The binder, a nanobody, covered a patch of 7,8-dihydroneopterin aldolase made up of a short helix, the neighbouring strand residues and a proline-rich loop. This surface mixed nonpolar side chains with histidines, charged groups and exposed backbone.

Target sequence: MTQGRLVLQGLVFHAYHGHCPEEAVLGGRFVVDVEMRLSLAEIQDDLSRTVDYAQVYERVRQEVTGQRRRLIETLADQIAERLWQSYPQLEALTVRVHKPHAPLPGLFEDVYVEVDRRRAVSRAEAS

Starting nanobody: EVQLVESGGGLVQPGGSLRLSCAASGRTSILYRMGWFRQAPGQEREFVALIGLRDGEADYSDSAKGRFTISRDNAKNTVYLQMNSLKPEDTGVYFCAALTAGPNPKAYWGQGTQVTVSS

Folding the sequences together gives this model.
Amino acid sequence: MTQGRLVLQGLVFHAYHGHCPEEAVLGGRFVVDVEMRLSLAEIQDDLSRTVDYAQVYERVRQEVTGQRRRLIETLADQIAERLWQSYPQLEALTVRVHKPHAPLPGLFEDVYVEVDRRRAVSRAEAS
Amino acid sequence: EVQLVESGGGLVQPGGSLRLSCAASGRTSILYRMGWFRQAPGQEREFVALIGLRDGEADYSDSAKGRFTISRDNAKNTVYLQMNSLKPEDTGVYFCAALTAGPNPKAYWGQGTQVTVSS
């Protein structure tokens, strides 16, 4: 019954996502946050019984530095899908992709997208 | 219109240092990021470092981290690349690049400056 979060926050990459052709040439900073909700019961200090955050980092890195995407929404969805399918023990997953240097003409602090996944609740617990 | 002029390239032995400069002129008020890319003959142009002109935050390629430092002088519209612990694989033409903000972002490039690292 111990519920918890495993969070990788502020993963910084240089990558080439964006719909504008000039972004594909120069690239920019992308920041990824991953929040995983899972049961921490019965971990028994055993890496095989939890999510290995080093493996999570590598999967995120591969998505961000792999296929160029025109939209950060697409990138975020692909990261979430890969992690969701890789870790069936996750009860919920949140992925944020930040583009703090988006080529907007005004001053701003950040631009980001957030995507969520949740497991369906079993009807059996209602009885 | 923006023009970028690089300087500071040259021949250096492995382990040596060079400092590259890139001066921007023209309509520089529309620039929001500047930095450096490099290219060896027959290879694609490779990201080295970029710096935000508004926030001063720098990004480096994996090969540049720990050895190269990008900096800016907004009063002179100039960015610098301090390159230390140079290796033969750092050899190439180093291009200054600048990106504008807005609905139609544009990239501007300098002519390049040759850096050669050899014994």

All structures and binding outcomes here were computed, and none was measured in an experiment. Residues are numbered sequentially along each chain, not by an antibody scheme. Each design was made from the incumbent, the best nanobody up to that point.

## Design 1: G102->K

Binder G102, in CDR3, formed a backbone-to-backbone hydrogen bond with target P103. The binder with G102->K was predicted to be a weaker hit than the incumbent, and the mutation was dropped. The variant could not be placed reliably on the target, so its contacts were unknown. One possible reason was that a positive charge suited the nonpolar stretch around target P103 poorly.

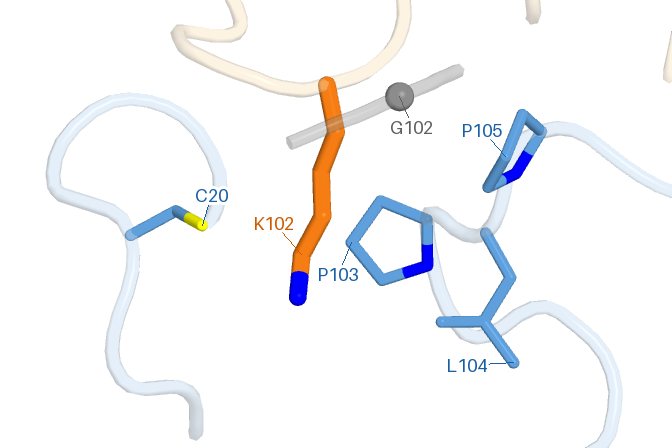
G102->K near target C20, P103, L104 and P105, with the old side chain in gray, the new one in orange and target residues in blue. Dashes in these pictures mark polar contacts in a single prediction; only those that persist from model to model count as bonds in the text.

## Design 2: A98->G

Binder A98, in CDR3, only grazed target L26. In summary, A98->G was a neutral change in predicted binding and was not kept. The glycine made no lasting contact, although binder A101 now rested against target P103 and L104. The lost methyl group had probably contributed little.

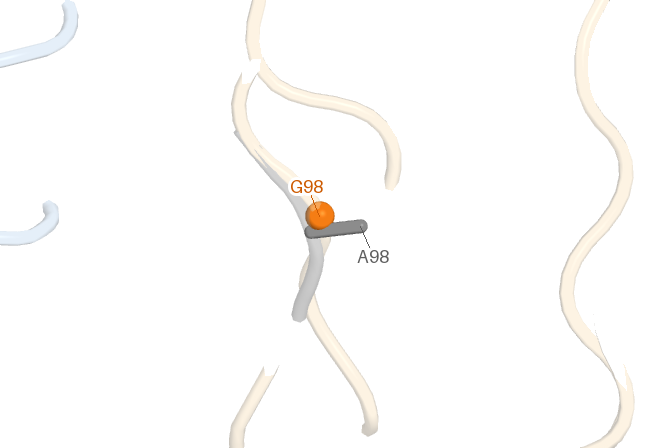
A98->G, with no target residue near enough to be drawn.

## Design 3: R54->D + D59->Y

In CDR2, binder R54 hydrogen-bonded to the backbone of target G106, while binder D59 lay against target R29 and formed a salt bridge with it. With R54->D + D59->Y, modelled binding deteriorated relative to the incumbent, which stayed in place. No dependable binding geometry emerged. Aspartate could not donate a hydrogen bond as arginine could, and tyrosine lacked the charge for a salt bridge, so either mutation might have been responsible.

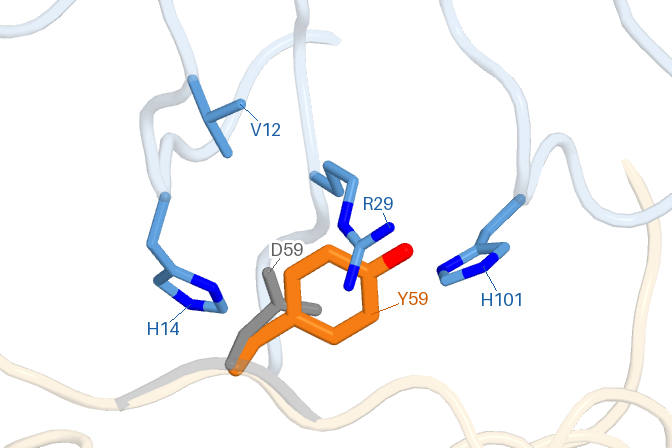
D59->Y, with the variant laid onto the earlier design's pose, near target V12, H14, R29 and H101.

## Design 4: K106->R

Binder K106, in CDR3, made only glancing contact with E22 on the target helix. The K106->R variant and the incumbent were predicted to bind about equally, so the lysine stayed. Arginine also just brushed target E22, suggesting that a different positive group changed little at this marginal contact.

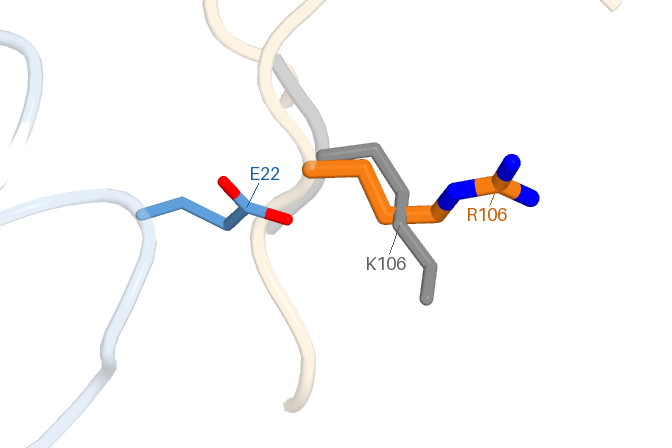
K106->R beside target E22.

## Design 5: D59->F

This design changed only binder D59, a salt-bridge partner of target R29. Following D59->F, the nanobody was expected to bind more weakly, and the aspartate was retained. The modelled complex was too uncertain to assign contacts. An aromatic ring can stack against arginine, but here it apparently did not make up for the lost charge pair.

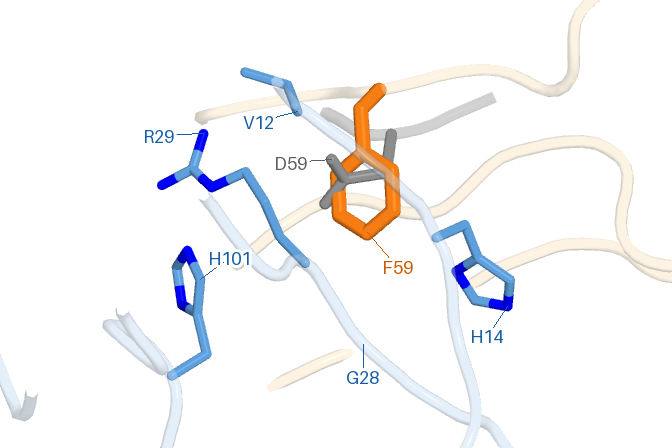
D59->F among target V12, H14, G28, R29 and H101.

## Design 6: G102->M

Binder G102 held target P103 through a main-chain hydrogen bond. The binder with G102->M was a comparable hit to the incumbent in the prediction and was not carried forward. Methionine preserved that bond and added packing against target P103 and L104. The position evidently had room for a long side chain, which pointed to charge rather than size as lysine's problem.

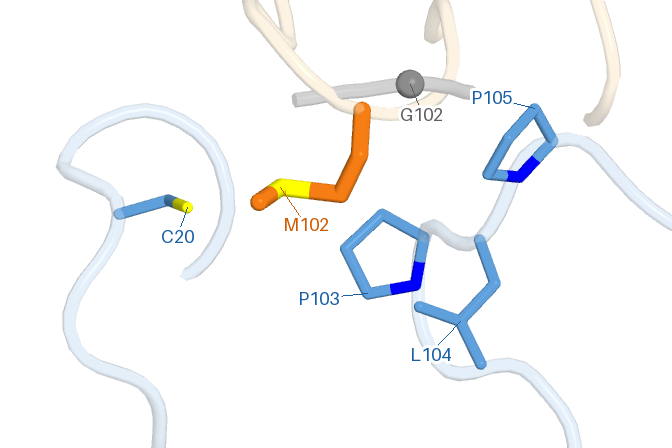
G102->M near target C20, P103, L104 and P105.

## Design 7: G102->Y

An aromatic residue replaced binder G102, the backbone partner of target P103. Overall, G102->Y was computed to be a neutral change, and glycine remained. Tyrosine kept the hydrogen bond and lay against target P103 and L104. Elsewhere, binder R54 gained contact with target P105, while the binder's own P105 lost its packing against target P103. As with methionine, covering more of this loop brought no clear benefit.

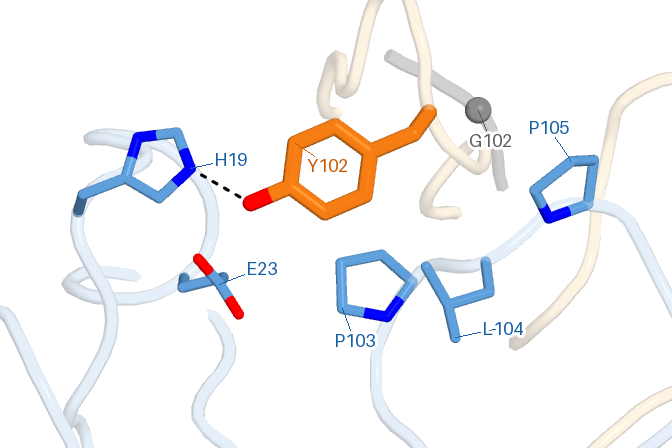
G102->Y near target H19, E23, P103, L104 and P105.

## Design 8: P105->G

Binder P105, in CDR3, sat against target C20 and P103. With P105->G, predicted binding fell below that of the incumbent, and the proline was kept. The variant had no trustworthy placement on the target. Glycine removed a nonpolar ring and freed a backbone that proline had restrained, and either effect could have explained the loss.

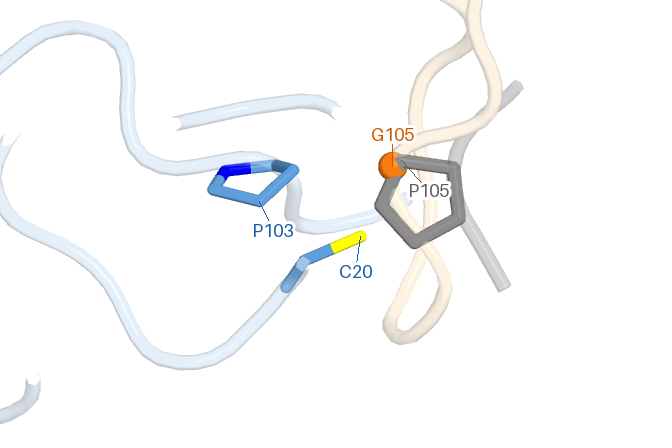
Binder mutation P105->G beside target C20 and P103.

## Design 9: D55->N + D59->W

In CDR2, binder D55 hydrogen-bonded to target H101, and binder D59 paired with target R29. Set against the incumbent, the D55->N + D59->W variant was predicted to bind about as well, and neither mutation was adopted. Its bound arrangement was uncertain, so contacts could not explain the result. The broad tryptophan ring or the asparagine might have offset the lost salt bridge, but neither was tested alone.

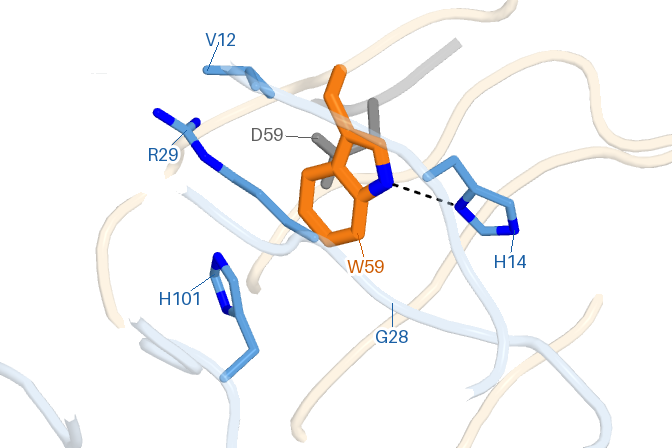
D59->W among target V12, H14, G28, R29 and H101.

## Design 10: D59->L

Leucine, branched like aspartate but nonpolar, replaced binder D59 opposite target R29. After D59->L, the nanobody bound more weakly in the model, and the incumbent stood. No reliable contacts could be read. The result suggested that a roughly similar shape was no substitute for a negative charge next to the arginine.

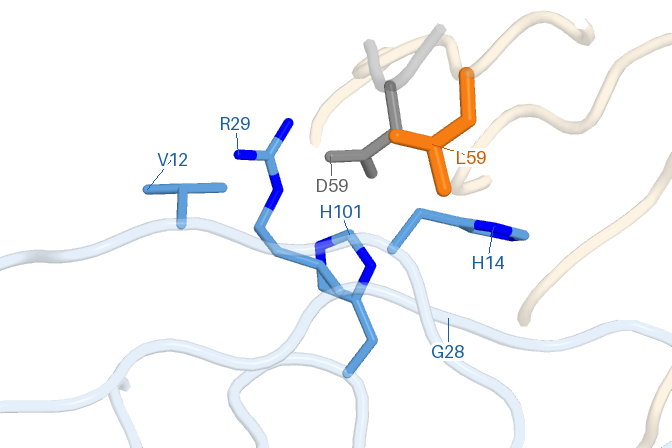
D59->L among target V12, H14, G28, R29 and H101.

## Design 11: I30->S

Binder I30, in CDR1, had no consistent contact with the target. The binder with I30->S was predicted to be a stronger hit and became the incumbent. Serine made no steady contact either. In CDR3, however, the backbone of binder A107 gained a hydrogen bond to target E22, and binder L99 lost its packing against target L26. Any benefit was probably indirect: a small polar residue might have altered how CDR1 sat, though the contacts did not establish a cause.

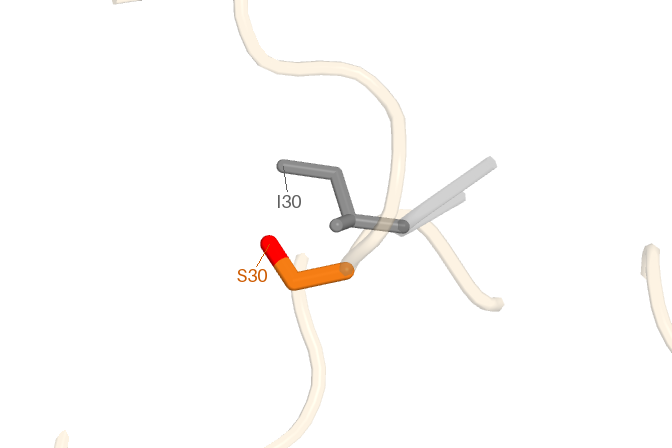
I30->S, with no target residue near enough to be drawn.

## Design 12: L50->F

Binder L50, in CDR2, lightly touched target H14, L26 and G27. In predicted binding, L50->F amounted to a setback against the I30->S incumbent and was discarded.

Phenylalanine pressed against target H14 and L26, and binder R54, L99 and A107 gained packing against target P105, L26 and E22, respectively. However, the hydrogen bonds from binder R33 to target H101 and from binder A107 to target E22 disappeared, as did the contact of binder A97 with target L26. The larger ring may have shifted the interface, trading hydrogen bonds for less useful packing.

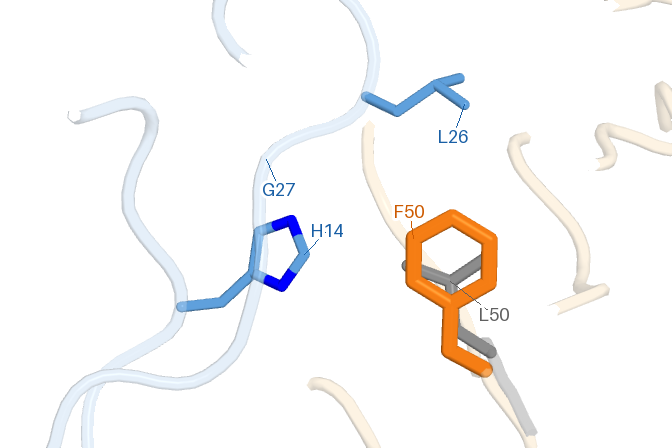
L50->F beside target H14, L26 and G27.

## Design 13: D59->G

This mutation removed the side chain of binder D59, which both lay against target R29 and paired with its charge. With D59->G, computed binding deteriorated sharply, and the incumbent was unchanged. The variant could not be positioned with confidence. Glycine offered neither charge nor packing surface and may also have loosened the backbone, which would fit the size of the drop.

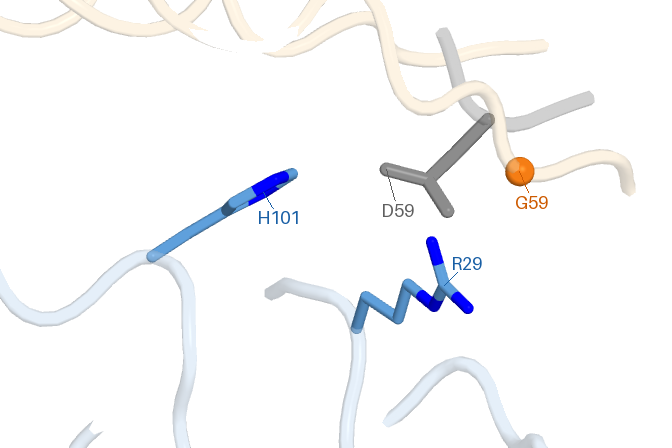
D59->G near target R29 and H101.

## Design 14: E57->D

Binder E57, in CDR2, also formed a salt bridge with target R29. Compared with the incumbent, the E57->D variant was predicted to bind tighter, so the mutation was carried forward with I30->S. Aspartate maintained the salt bridge and also lay against target H101. Being one methylene shorter, it may have fitted better between these residues, with less flexibility to lose on binding.

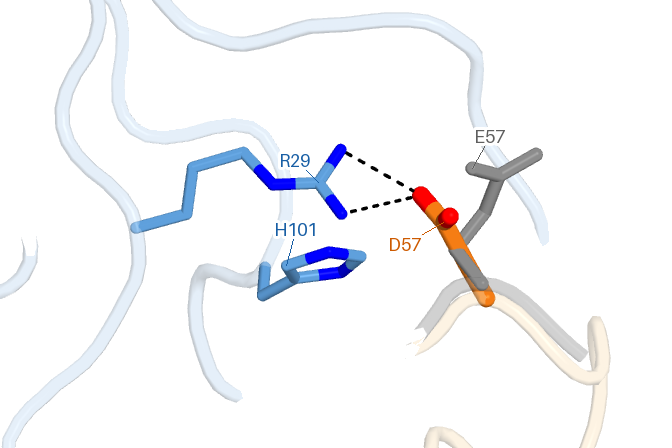
E57->D near target R29 and H101.

## Design 15: Y32->H + G52->L

Binder Y32, in CDR1, hydrogen-bonded to the backbone of target H101 and rested against target A102 and P103. Binder G52, in CDR2, had no stable contact. Following Y32->H + G52->L, the nanobody was expected to bind more strongly, and both mutations were kept.

Binder H32 packed against target H101 and P103 and hydrogen-bonded to the backbone of target A102, while binder L52 reached target H101. Binder R33 exchanged its packing against target H101 for hydrogen bonds to the backbone of target G27 and H101. At target P105, binder A101 gained packing and binder R54 lost a hydrogen bond to the backbone. A closer fit around target H101 was a plausible cause, but neither mutation could be credited alone.

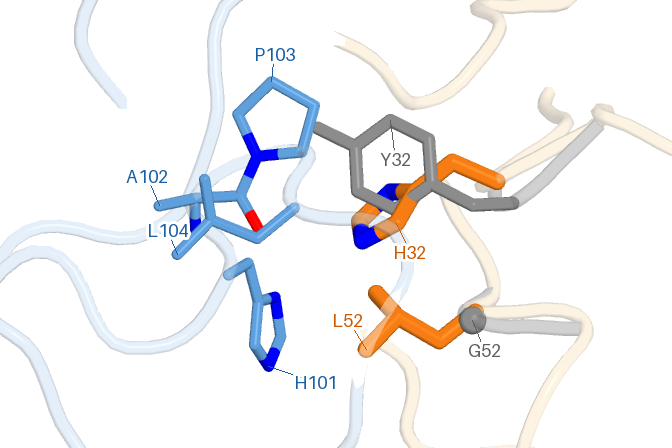
Y32->H + G52->L near target H101, A102, P103 and L104.

## The resulting nanobody

The best design overall carried I30->S + Y32->H + G52->L + E57->D. It was predicted to bind far better than the starting nanobody, with moderate confidence in the modelled interface.

Final sequence: EVQLVESGGGLVQPGGSLRLSCAASGRTSSLHRMGWFRQAPGQEREFVALILLRDGDADYSDSAKGRFTISRDNAKNTVYLQMNSLKPEDTGVYFCAALTAGPNPKAYWGQGTQVTVSS

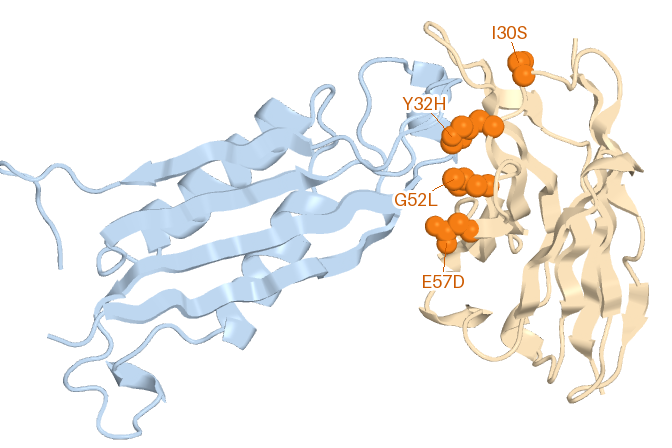
The whole final complex, with the target in pale blue, the binder in pale orange and side chains that differ from the start as orange spheres.

## What the predictions favored

At target R29, the predictions favored short acidic side chains, with aspartate at binder positions 57 and 59. Around target H101, they favored binder H32 and L52 as a pair, with binder R33 bonding to the target backbone. Away from direct contact, serine was preferred to isoleucine at binder position 30.

Target P103 was held by the ring of binder P105 and the backbone of binder position 102, where glycine sufficed and methionine or tyrosine was tolerated. On the helix, binder F37, A97 and W109 covered target L26 and binder A107 bonded to target E22, while binder F47 met target H14 on a nearby strand. These last binder positions were never varied, so their preferences remained untested.

The predictions argued against lysine at binder position 102, glycine at 105 and a bulky phenylalanine at 50. They also disfavored every lone replacement tried for binder D59, glycine most of all.